Interviewer: How does an antibody grip a patch of small, greasy helical side chains bordered by polar groups and exposed backbone? That is the problem posed by this two-component system response regulator from Gammaproteobacteria.

The target is: MIGHAKRLMLIDDDEVLCDTLCNAFTRRGFEVKTACDQVSAEKVIESFCPELAVVDLRLGQSSGLHIIKLLKQKDENTKIVMLTGFANIATAVEAVKLGAMQYITKPANVDEILSAFDKIAPDVDTVPPEQPLSVKRLEWEHMHQVLQLCDGNISQAARLLNMHRRTLQRKLAKKPVRS

The starting antibody Fv is: VH: QVQLVQSGAEVKKPGASVKVSCKASGYTLADSFVSWVRQAPGQGLEWMGVILNDILTMYAQKLQGRVTMTTDTSTSTAYMELRSLRSDDTAVYYCARLNNLAMDVWGQGTTVTVSS VL: DIQMTQSPSSLSASVGDRVTITCRASEDVSNKFSWYQQKPGKAPKLLIYAASTLHTGVPSRFSGSGSGTDFTLTISSLQPEDFATYYCQQASQTVTFGQGTKLEIK

Co-folded model of the target and the binder:
Amino acid sequence: MIGHAKRLMLIDDDEVLCDTLCNAFTRRGFEVKTACDQVSAEKVIESFCPELAVVDLRLGQSSGLHIIKLLKQKDENTKIVMLTGFANIATAVEAVKLGAMQYITKPANVDEILSAFDKIAPDVDTVPPEQPLSVKRLEWEHMHQVLQLCDGNISQAARLLNMHRRTLQRKLAKKPVRS
Amino acid sequence: QVQLVQSGAEVKKPGASVKVSCKASGYTLADSFVSWVRQAPGQGLEWMGVILNDILTMYAQKLQGRVTMTTDTSTSTAYMELRSLRSDDTAVYYCARLNNLAMDVWGQGTTVTVSS
Amino acid sequence: DIQMTQSPSSLSASVGDRVTITCRASEDVSNKFSWYQQKPGKAPKLLIYAASTLHTGVPSRFSGSGSGTDFTLTISSLQPEDFATYYCQQASQTVTFGQGTKLEIK
């Protein structure tokens, strides 16, 4: 890149994850902006013109799929990776059809996300989804993602998650069913 | 004409691995999802996972850690490898094209027998 | 995973009969639902996708209905080639199949 950091946008309503990933991507030399909902994402897309985007498909009741469509409408060359806590075939198929380059389940580290931007997006059709993950499964996946980003440091992950270390250890030991 | 042609029957011992191939013709493999489904003798259909080129791979939770799905676009061939085979992995293994969340084209099936 | 329960597990019928097979999903799958036919020694064959859309080349005596959790496959006038096992399938989250309904000649 001649003289300038690549513009990377993170779209996720999880403030802890966004802060963690933002710090990690900034250390890797990216210019990073975040958005936590569809309205703020629309404004950032217009002004920031991201070259790379990481989009969470469970963005509140708003579909991250709509944000993928907006990103591609603004700049068809924007590279898009989805990052989600629950793998869902209907949503994954639709996201790829809308122009996402890859679908990564949480937890994922920065290197996995960056390597996904090197893939080629296919051309397919579909419709919007779908049921949310169970609350227990969402909680487990979020805790595990933060722990992975902290390189397995349970005390640090517990502080970021605003919970007692003992509580985090107990919850991580019991993987819930997806629904 | 759209067609999926699979590799031949295999006999394996417990603990071994098997790799089944699925050659696509009449359409572009790189633009289509390939799903894998198996059927044990006298049993119903069990989904194993789905792959789209090197872009998207999802595996059934039961098989996570034992299965790897890949594609080779230069030969129009999809692969499914199942490791650490057990006797209850004895089944007919199918590849299928996933279109509109349904499997509209199926391979002929590959019988894998796991016996001591 | 979403469980798919078919009823009945087996069924005997005569040529010309109207046949109804039902499938219940443990969770709402919207219209992410398909029906397949499988004859012994053969791969499954897609009949219906998106709950009610007839796949190309499938005879019009087959129809599908339902959405959400309750789905029905109907064969309006049974033909000799329709004796087979029928499977329902959802693809809302992962993919799961029903246990199958064996349709036999009476």
């Amino acid at each position: 890149m001649i003289g300038h950091a690549k513009r990377l946008m993170l779209i996720d309503d999880d403030e802890v994850l966004c802060d963690t990933l933002c710090n990690a991507f900034t250390r890797r030399g990216f210019e990073v902006k975040t958005a936590c909902d569809q309205v703020s994402a629309e404004k950032v897309i217009e002004s920031f013109c991201p070259e790379l985007a990481v989009v969470d498909l469970r963005l509140g009741q708003s579909s991250g799929l709509h944000i993928i469509k907006l990103l591609k409408q603004k700049d068809e060359n924007t590279k898009i990776v989805m990052l989600t806590g629950f793998a869902n075939i209907a949503t994954a198929v639709e996201a790829v059809k809308l122009g996402a380059m890859q679908y990564i389940t949480k937890p994922a580290n920065v290197d996995e996300i960056l390597s996904a931007f090197d893939k080629i997006a296919p051309d397919v059709d579909t419709v919007p989804p779908e049921q949310p993950l169970s609350v227990k499964r969402l909680e487990w996946e979020h805790m595990h993602q933060v722990l992975q980003l902290c390189d397995g440091n349970i005390s640090q992950a517990a502080r970021l998650l605003n919970m007692h270390r003992r509580t985090l250890q107990r919850k991580l030991a019991k993987k819930p069913v997806r629904s | 004409q759209v067609q999926l042609v699979q590799s031949g029957a295999e006999v394996k011992k417990p603990g071994a691995s098997v790799k089944v191939s699925c050659k696509a013709s009449g359409y572009t493999l790189a633009d289509s999802f390939v799903s894998w489904v198996r059927q044990a003798p006298g049993q119903g259909l069990e989904w194993m996972g789905v792959i789209l080129n090197d872009i998207l791979t999802m595996y059934a939770q039961k098989l996570q850690g034992r299965v790897t799905m890949t594609t080779d676009t230069s030969t129009s061939t999809a692969y499914m490898e199942l490791r650490s085979l057990r006797s209850d992995d004895t089944a007919v293994y199918y590849c299928a094209r996933l279109n509109n969340l349904a499997m509209d084209v199926w391979g002929q099936g590959t019988t894998v027998t796991v016996s001591s | 995973d979403i469980q798919m329960t078919q009823s009945p597990s087996s069924l005997s019928a005569s040529v010309g009969d109207r046949v109804t097979i039902t499938c219940r999903a443990s969770e709402d799958v919207s219209n992410k639902f398909s029906w397949y036919q499988q004859k012994p020694g053969k791969a499954p064959k897609l009949l219906i996708y998106a709950a009610s859309t007839l796949h190309t080349g499938v005879p019009s005596r087959f129809s599908g209905s339902g959405s959400g959790t309750d789905f029905t496959l109907t064969i309006s006038s049974l033909q000799p080639e329709d004796f087979a096992t029928y499977y329902c399938q959802q693809a809302s989250q992962t993919v799961t199949f029903g246990q199958g309904t064996k349709l036999e000649i009476k």

Designer: The structures and binding outcomes here are all computed predictions, not measurements. With each chain numbered sequentially, heavy-chain F33 starts against target V93 and V96, while heavy-chain V50, M58 and L98 gather around target I89.

Interviewer: Would heavy-chain I55R and L56Y, with light-chain Q93K and T94D, be expected to raise or lower binding?

Designer: Raise it, most likely, so this becomes the current lead. In a shifted pose, heavy-chain R55 hydrogen-bonds to the backbone of target A100 and M101, where isoleucine only rested against M101. Heavy-chain Y56 keeps target A92 and Y103. Light-chain K93 adds target N88, while light-chain D94 stays peripheral. Arginine plausibly suits exposed backbone, but the four edits share the credit.

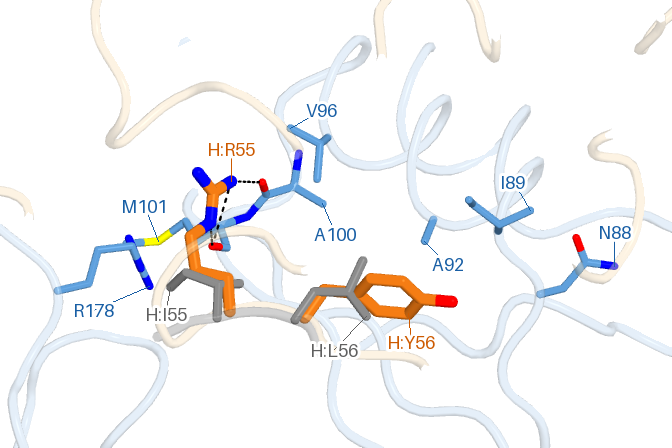
Heavy-chain I55R and L56Y near target A92, A100 and M101, with old side chains gray, new ones orange and target residues blue. Dashes in these pictures mark polar contacts in a single prediction; a bond that most other predictions lack is treated as absent in the text.

Interviewer: What would you expect from heavy-chain F33L and D54E with light-chain A91T and S92T?

Designer: Probably weaker binding. The smaller heavy-chain L33 keeps target V93 but loses V96, and heavy-chain E54 drops the hydrogen bond to target Q102. The pose moves, and heavy-chain R55 loses its backbone bonds. Light-chain T92 adds a backbone bond to target I89, apparently too little compensation.

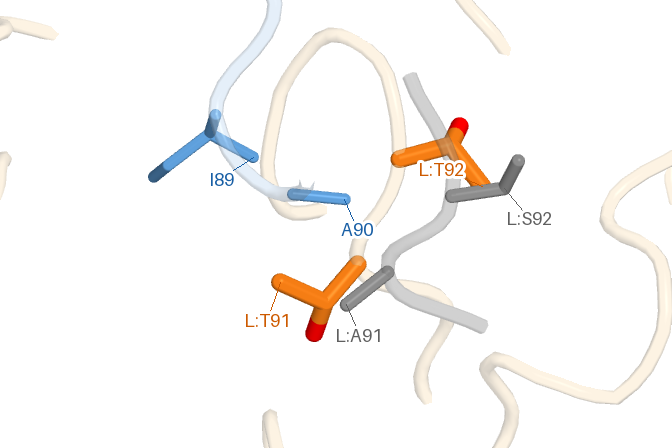
Light-chain S92T and A91T beside target I89 and A90.

Interviewer: Do heavy-chain D54K and Y56D make a weaker predicted binder?

Designer: Yes, weaker in the model. Heavy-chain K54 lets go of target Q102. Heavy-chain D56 gains a bond to target Y103's backbone but gives up the ring that covered target A92. The binder shifts, again breaking heavy-chain R55's backbone bonds.

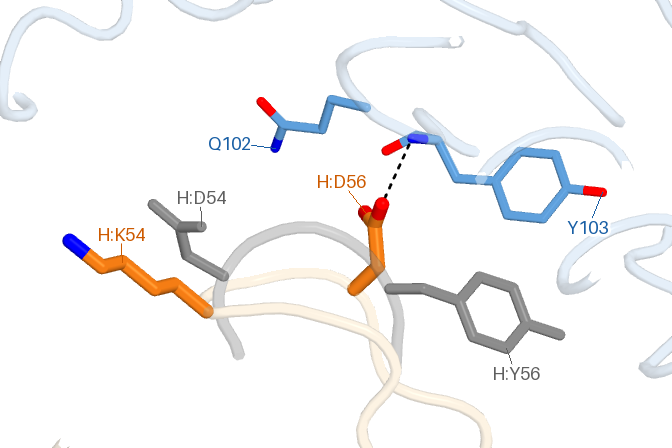
Heavy-chain Y56D and D54K with target Q102 and Y103.

Interviewer: Rank heavy-chain F33Y, L52V and R55G together against the current lead.

Designer: The lead is predicted to bind far more strongly. The variant has no reliable pose, so contacts cannot explain it. The original residues touch target V93, V96, A100 and M101, and glycine cannot replace arginine's side-chain bonds, but no single edit is isolated.

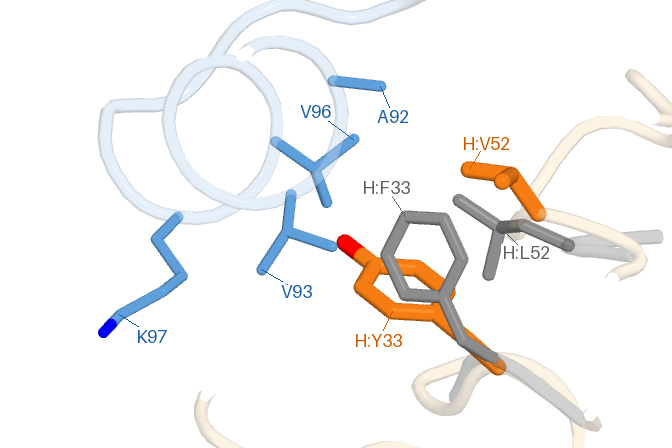
Heavy-chain F33Y and L52V, overlaid on the earlier pose, near target V93 and V96.

Interviewer: Should heavy-chain N53T and N99E raise or lower binding?

Designer: Raise it, most likely, and both carry forward. Neither asparagine has a steady partner. Heavy-chain T53 now touches target V96 and hydrogen-bonds to Q102, its methyl and hydroxyl seemingly suiting this greasy-to-polar border. Heavy-chain E99 only grazes target K97. Meanwhile, heavy-chain R55 changes partners, bonding to target S115 and forming a salt bridge with D118.

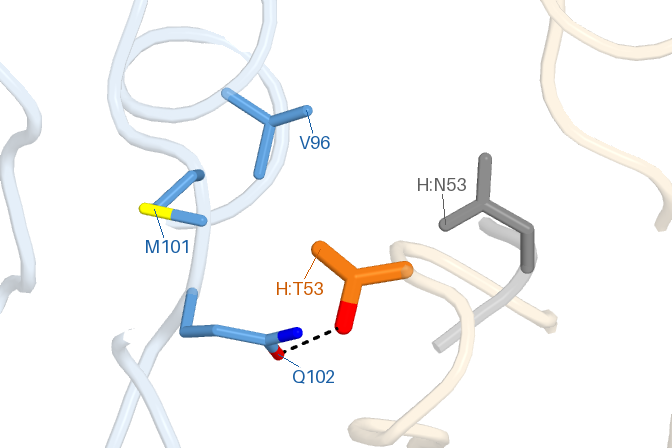
Heavy-chain N53T with target V96, M101 and Q102.

Interviewer: What should light-chain A91V and D94Y do to binding, if anything?

Designer: Probably weaken it greatly. Both positions go from marginal to closer contact, valine with target I89 and tyrosine with target A87. However, light-chain S92 loses its backbone bond to target A90, and heavy-chain T53 and R55 each lose a hydrogen bond. The added bulk may disturb that network.

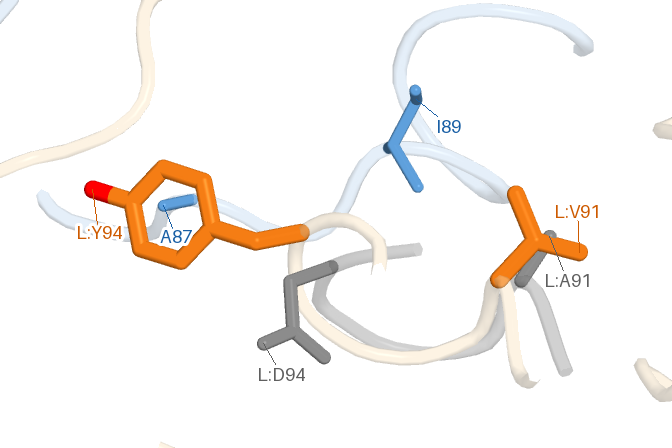
Light-chain D94Y and A91V beside target A87 and I89.

Interviewer: Is predicted binding weaker with heavy-chain T53V and light-chain A91Y?

Designer: Yes, the model has it far weaker. Valine resembles threonine in shape but lacks its hydroxyl, and it loses target Q102 and V96. Light-chain Y91 gains no real contact for its size. As the pose shifts, bonds to target S115, D118 and A90 also disappear.

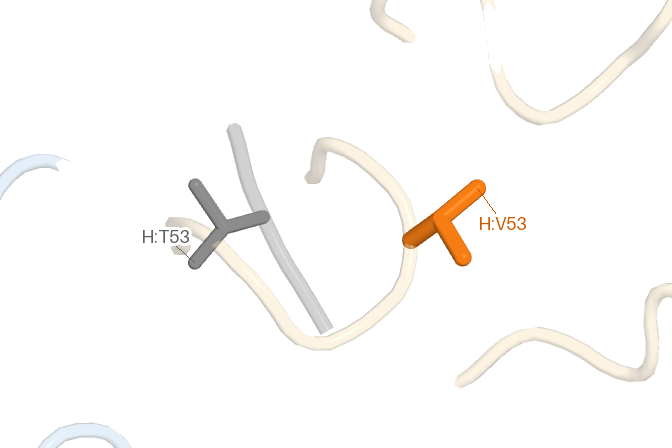
Heavy-chain T53V, with no target residue near enough to draw.

Interviewer: Which should bind more strongly, the current lead or a variant with heavy-chain Y56R and light-chain S92H?

Designer: The lead, by a wide predicted margin. There, heavy-chain Y56 lies against target Y103 and light-chain S92 pairs backbones with target A90. The variant cannot be placed with confidence, so the cause stays uncertain.

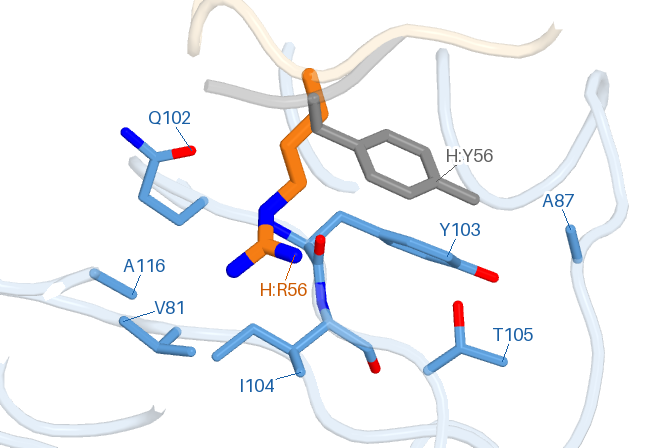
Heavy-chain Y56R, overlaid on the earlier pose, near target Q102, Y103 and T105.

Interviewer: Would heavy-chain L52Q, Y56N and L98P be expected to raise or lower binding?

Designer: Lower it sharply, most likely. They replace side chains touching target A92 and Y103 and skimming I89 and V93. Losing hydrophobic surface could matter, as could proline's constraint on the loop, but there is no trustworthy pose to check.

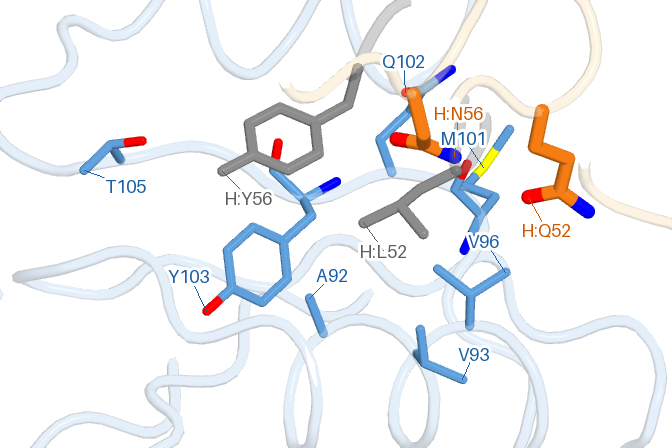
Heavy-chain Y56N and L52Q, overlaid on the earlier pose, near target A92, V96 and Y103.

Interviewer: What do you expect of heavy-chain R55L with light-chain K32S?

Designer: Probably much weaker binding. Leucine still touches target Q102 but cannot make arginine's polar links to target S115 and D118. The short serine hardly reaches target A90, where lysine rests. The pose also shifts, costing heavy-chain T53 its hydrogen bond.

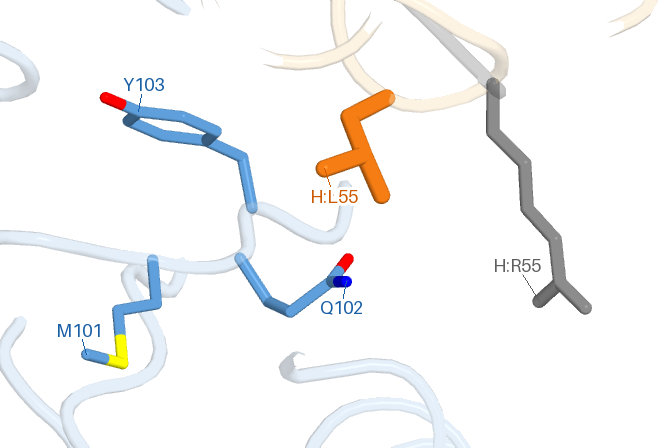
Heavy-chain R55L beside target M101, Q102 and Y103.

Interviewer: Do heavy-chain F33E and D54E, with light-chain S92T and K93Y, weaken predicted binding?

Designer: Yes, the predicted drop is large. Heavy-chain E33 only brushes target V93 and V96, and a charge is probably poor cover for valines. Heavy-chain E54 again loses target Q102. Light-chain Y93 gains target F86 and N88, and light-chain T92 adds a backbone bond, without rescuing the variant.

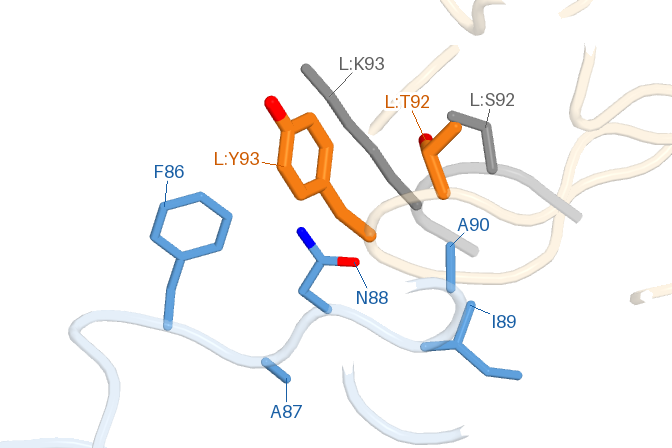
Light-chain K93Y and S92T with target F86, N88, I89 and A90.

Interviewer: Rank heavy-chain Y56F, M58G and L101P, plus light-chain S92D, against the current lead.

Designer: The lead appears far stronger in the prediction. Its heavy-chain M58 spans target A87 to I89, and heavy-chain L101 covers target A90 and V93. Glycine and proline might leave gaps, though without a dependable pose that is conjecture.

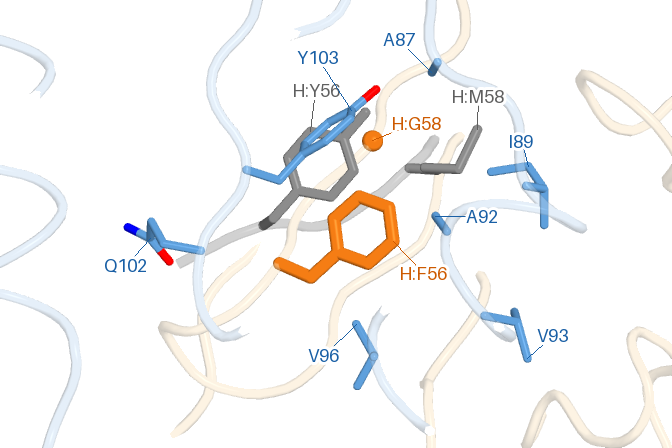
Heavy-chain Y56F and M58G near target A87, I89 and Y103.

Interviewer: Should heavy-chain L52V and M58P with light-chain S92N raise or lower binding?

Designer: Raise it greatly, most likely, making this the current lead. Heavy-chain V52 touches target V93 as well as A92. Heavy-chain P58 narrows its contact to target I89, which heavy-chain framework W47 now also meets. Light-chain N92 pairs backbones with both target I89 and A90. Compact side chains may seat the helix better, even though heavy-chain R55 loses its salt bridge. Still, L52V and that extra backbone bond also occur in losing variants, so neither guarantees a gain.

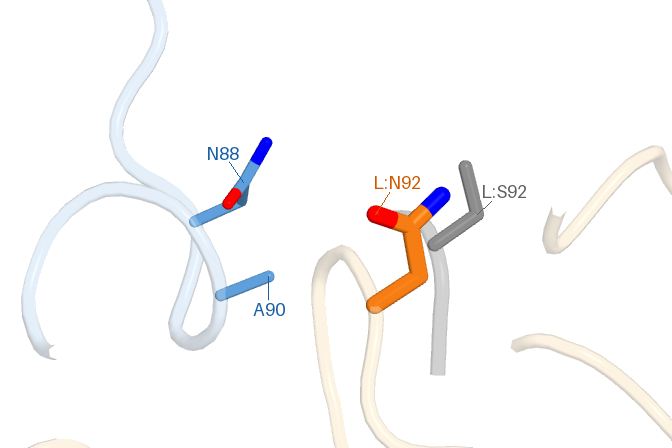
Light-chain S92N beside target N88 and A90.

Interviewer: What would you expect from heavy-chain F33Y, Y56W and E99N with light-chain K93N?

Designer: Probably much weaker binding. Tryptophan spreads further, adding target N88, I89 and T105, but heavy-chain Y33 loses target V96 and K97, and heavy-chain V52 loses target V93. The two asparagines leave their positions' contacts unchanged. Broader coverage apparently cannot replace the fit along the helix.

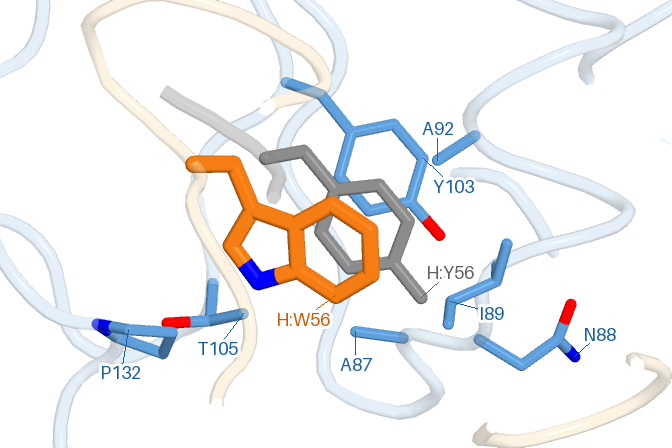
Heavy-chain Y56W among target A87, I89, A92, Y103 and T105.

Interviewer: Which design comes out best overall?

Designer: The one carrying heavy-chain L52V, N53T, I55R, L56Y, M58P and N99E, with light-chain S92N, Q93K and T94D. It has a confidently modelled interface and far better predicted binding than the start.

Its sequence is: VH: QVQLVQSGAEVKKPGASVKVSCKASGYTLADSFVSWVRQAPGQGLEWMGVIVTDRYTPYAQKLQGRVTMTTDTSTSTAYMELRSLRSDDTAVYYCARLENLAMDVWGQGTTVTVSS VL: DIQMTQSPSSLSASVGDRVTITCRASEDVSNKFSWYQQKPGKAPKLLIYAASTLHTGVPSRFSGSGSGTDFTLTISSLQPEDFATYYCQQANKDVTFGQGTKLEIK

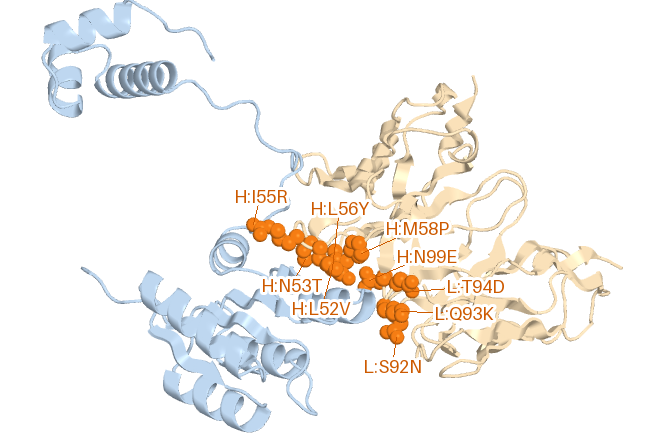
The final complex, target pale blue and binder pale orange, with side chains changed from the start as orange spheres.

Interviewer: What does this target want from a binder?

Designer: The predictions favor hydrophobic cover for the helix: heavy-chain W47, V50 and P58 around target I89, and heavy-chain F33, V52 and L101 around target V93. At the border, they favor heavy-chain T53 and D54 hydrogen-bonding to target Q102, a long donor in heavy-chain R55 reaching target S115, and heavy-chain Y56's ring against target Y103. Light-chain N92 and K93 hold target I89 and A90 through backbone bonds.

They disfavor variants that replace heavy-chain F33, D54, R55 or Y56, or enlarge light-chain A91, although those edits always come with others. Above all, they warn against adding bulk at the expense of existing hydrogen bonds or helix contacts.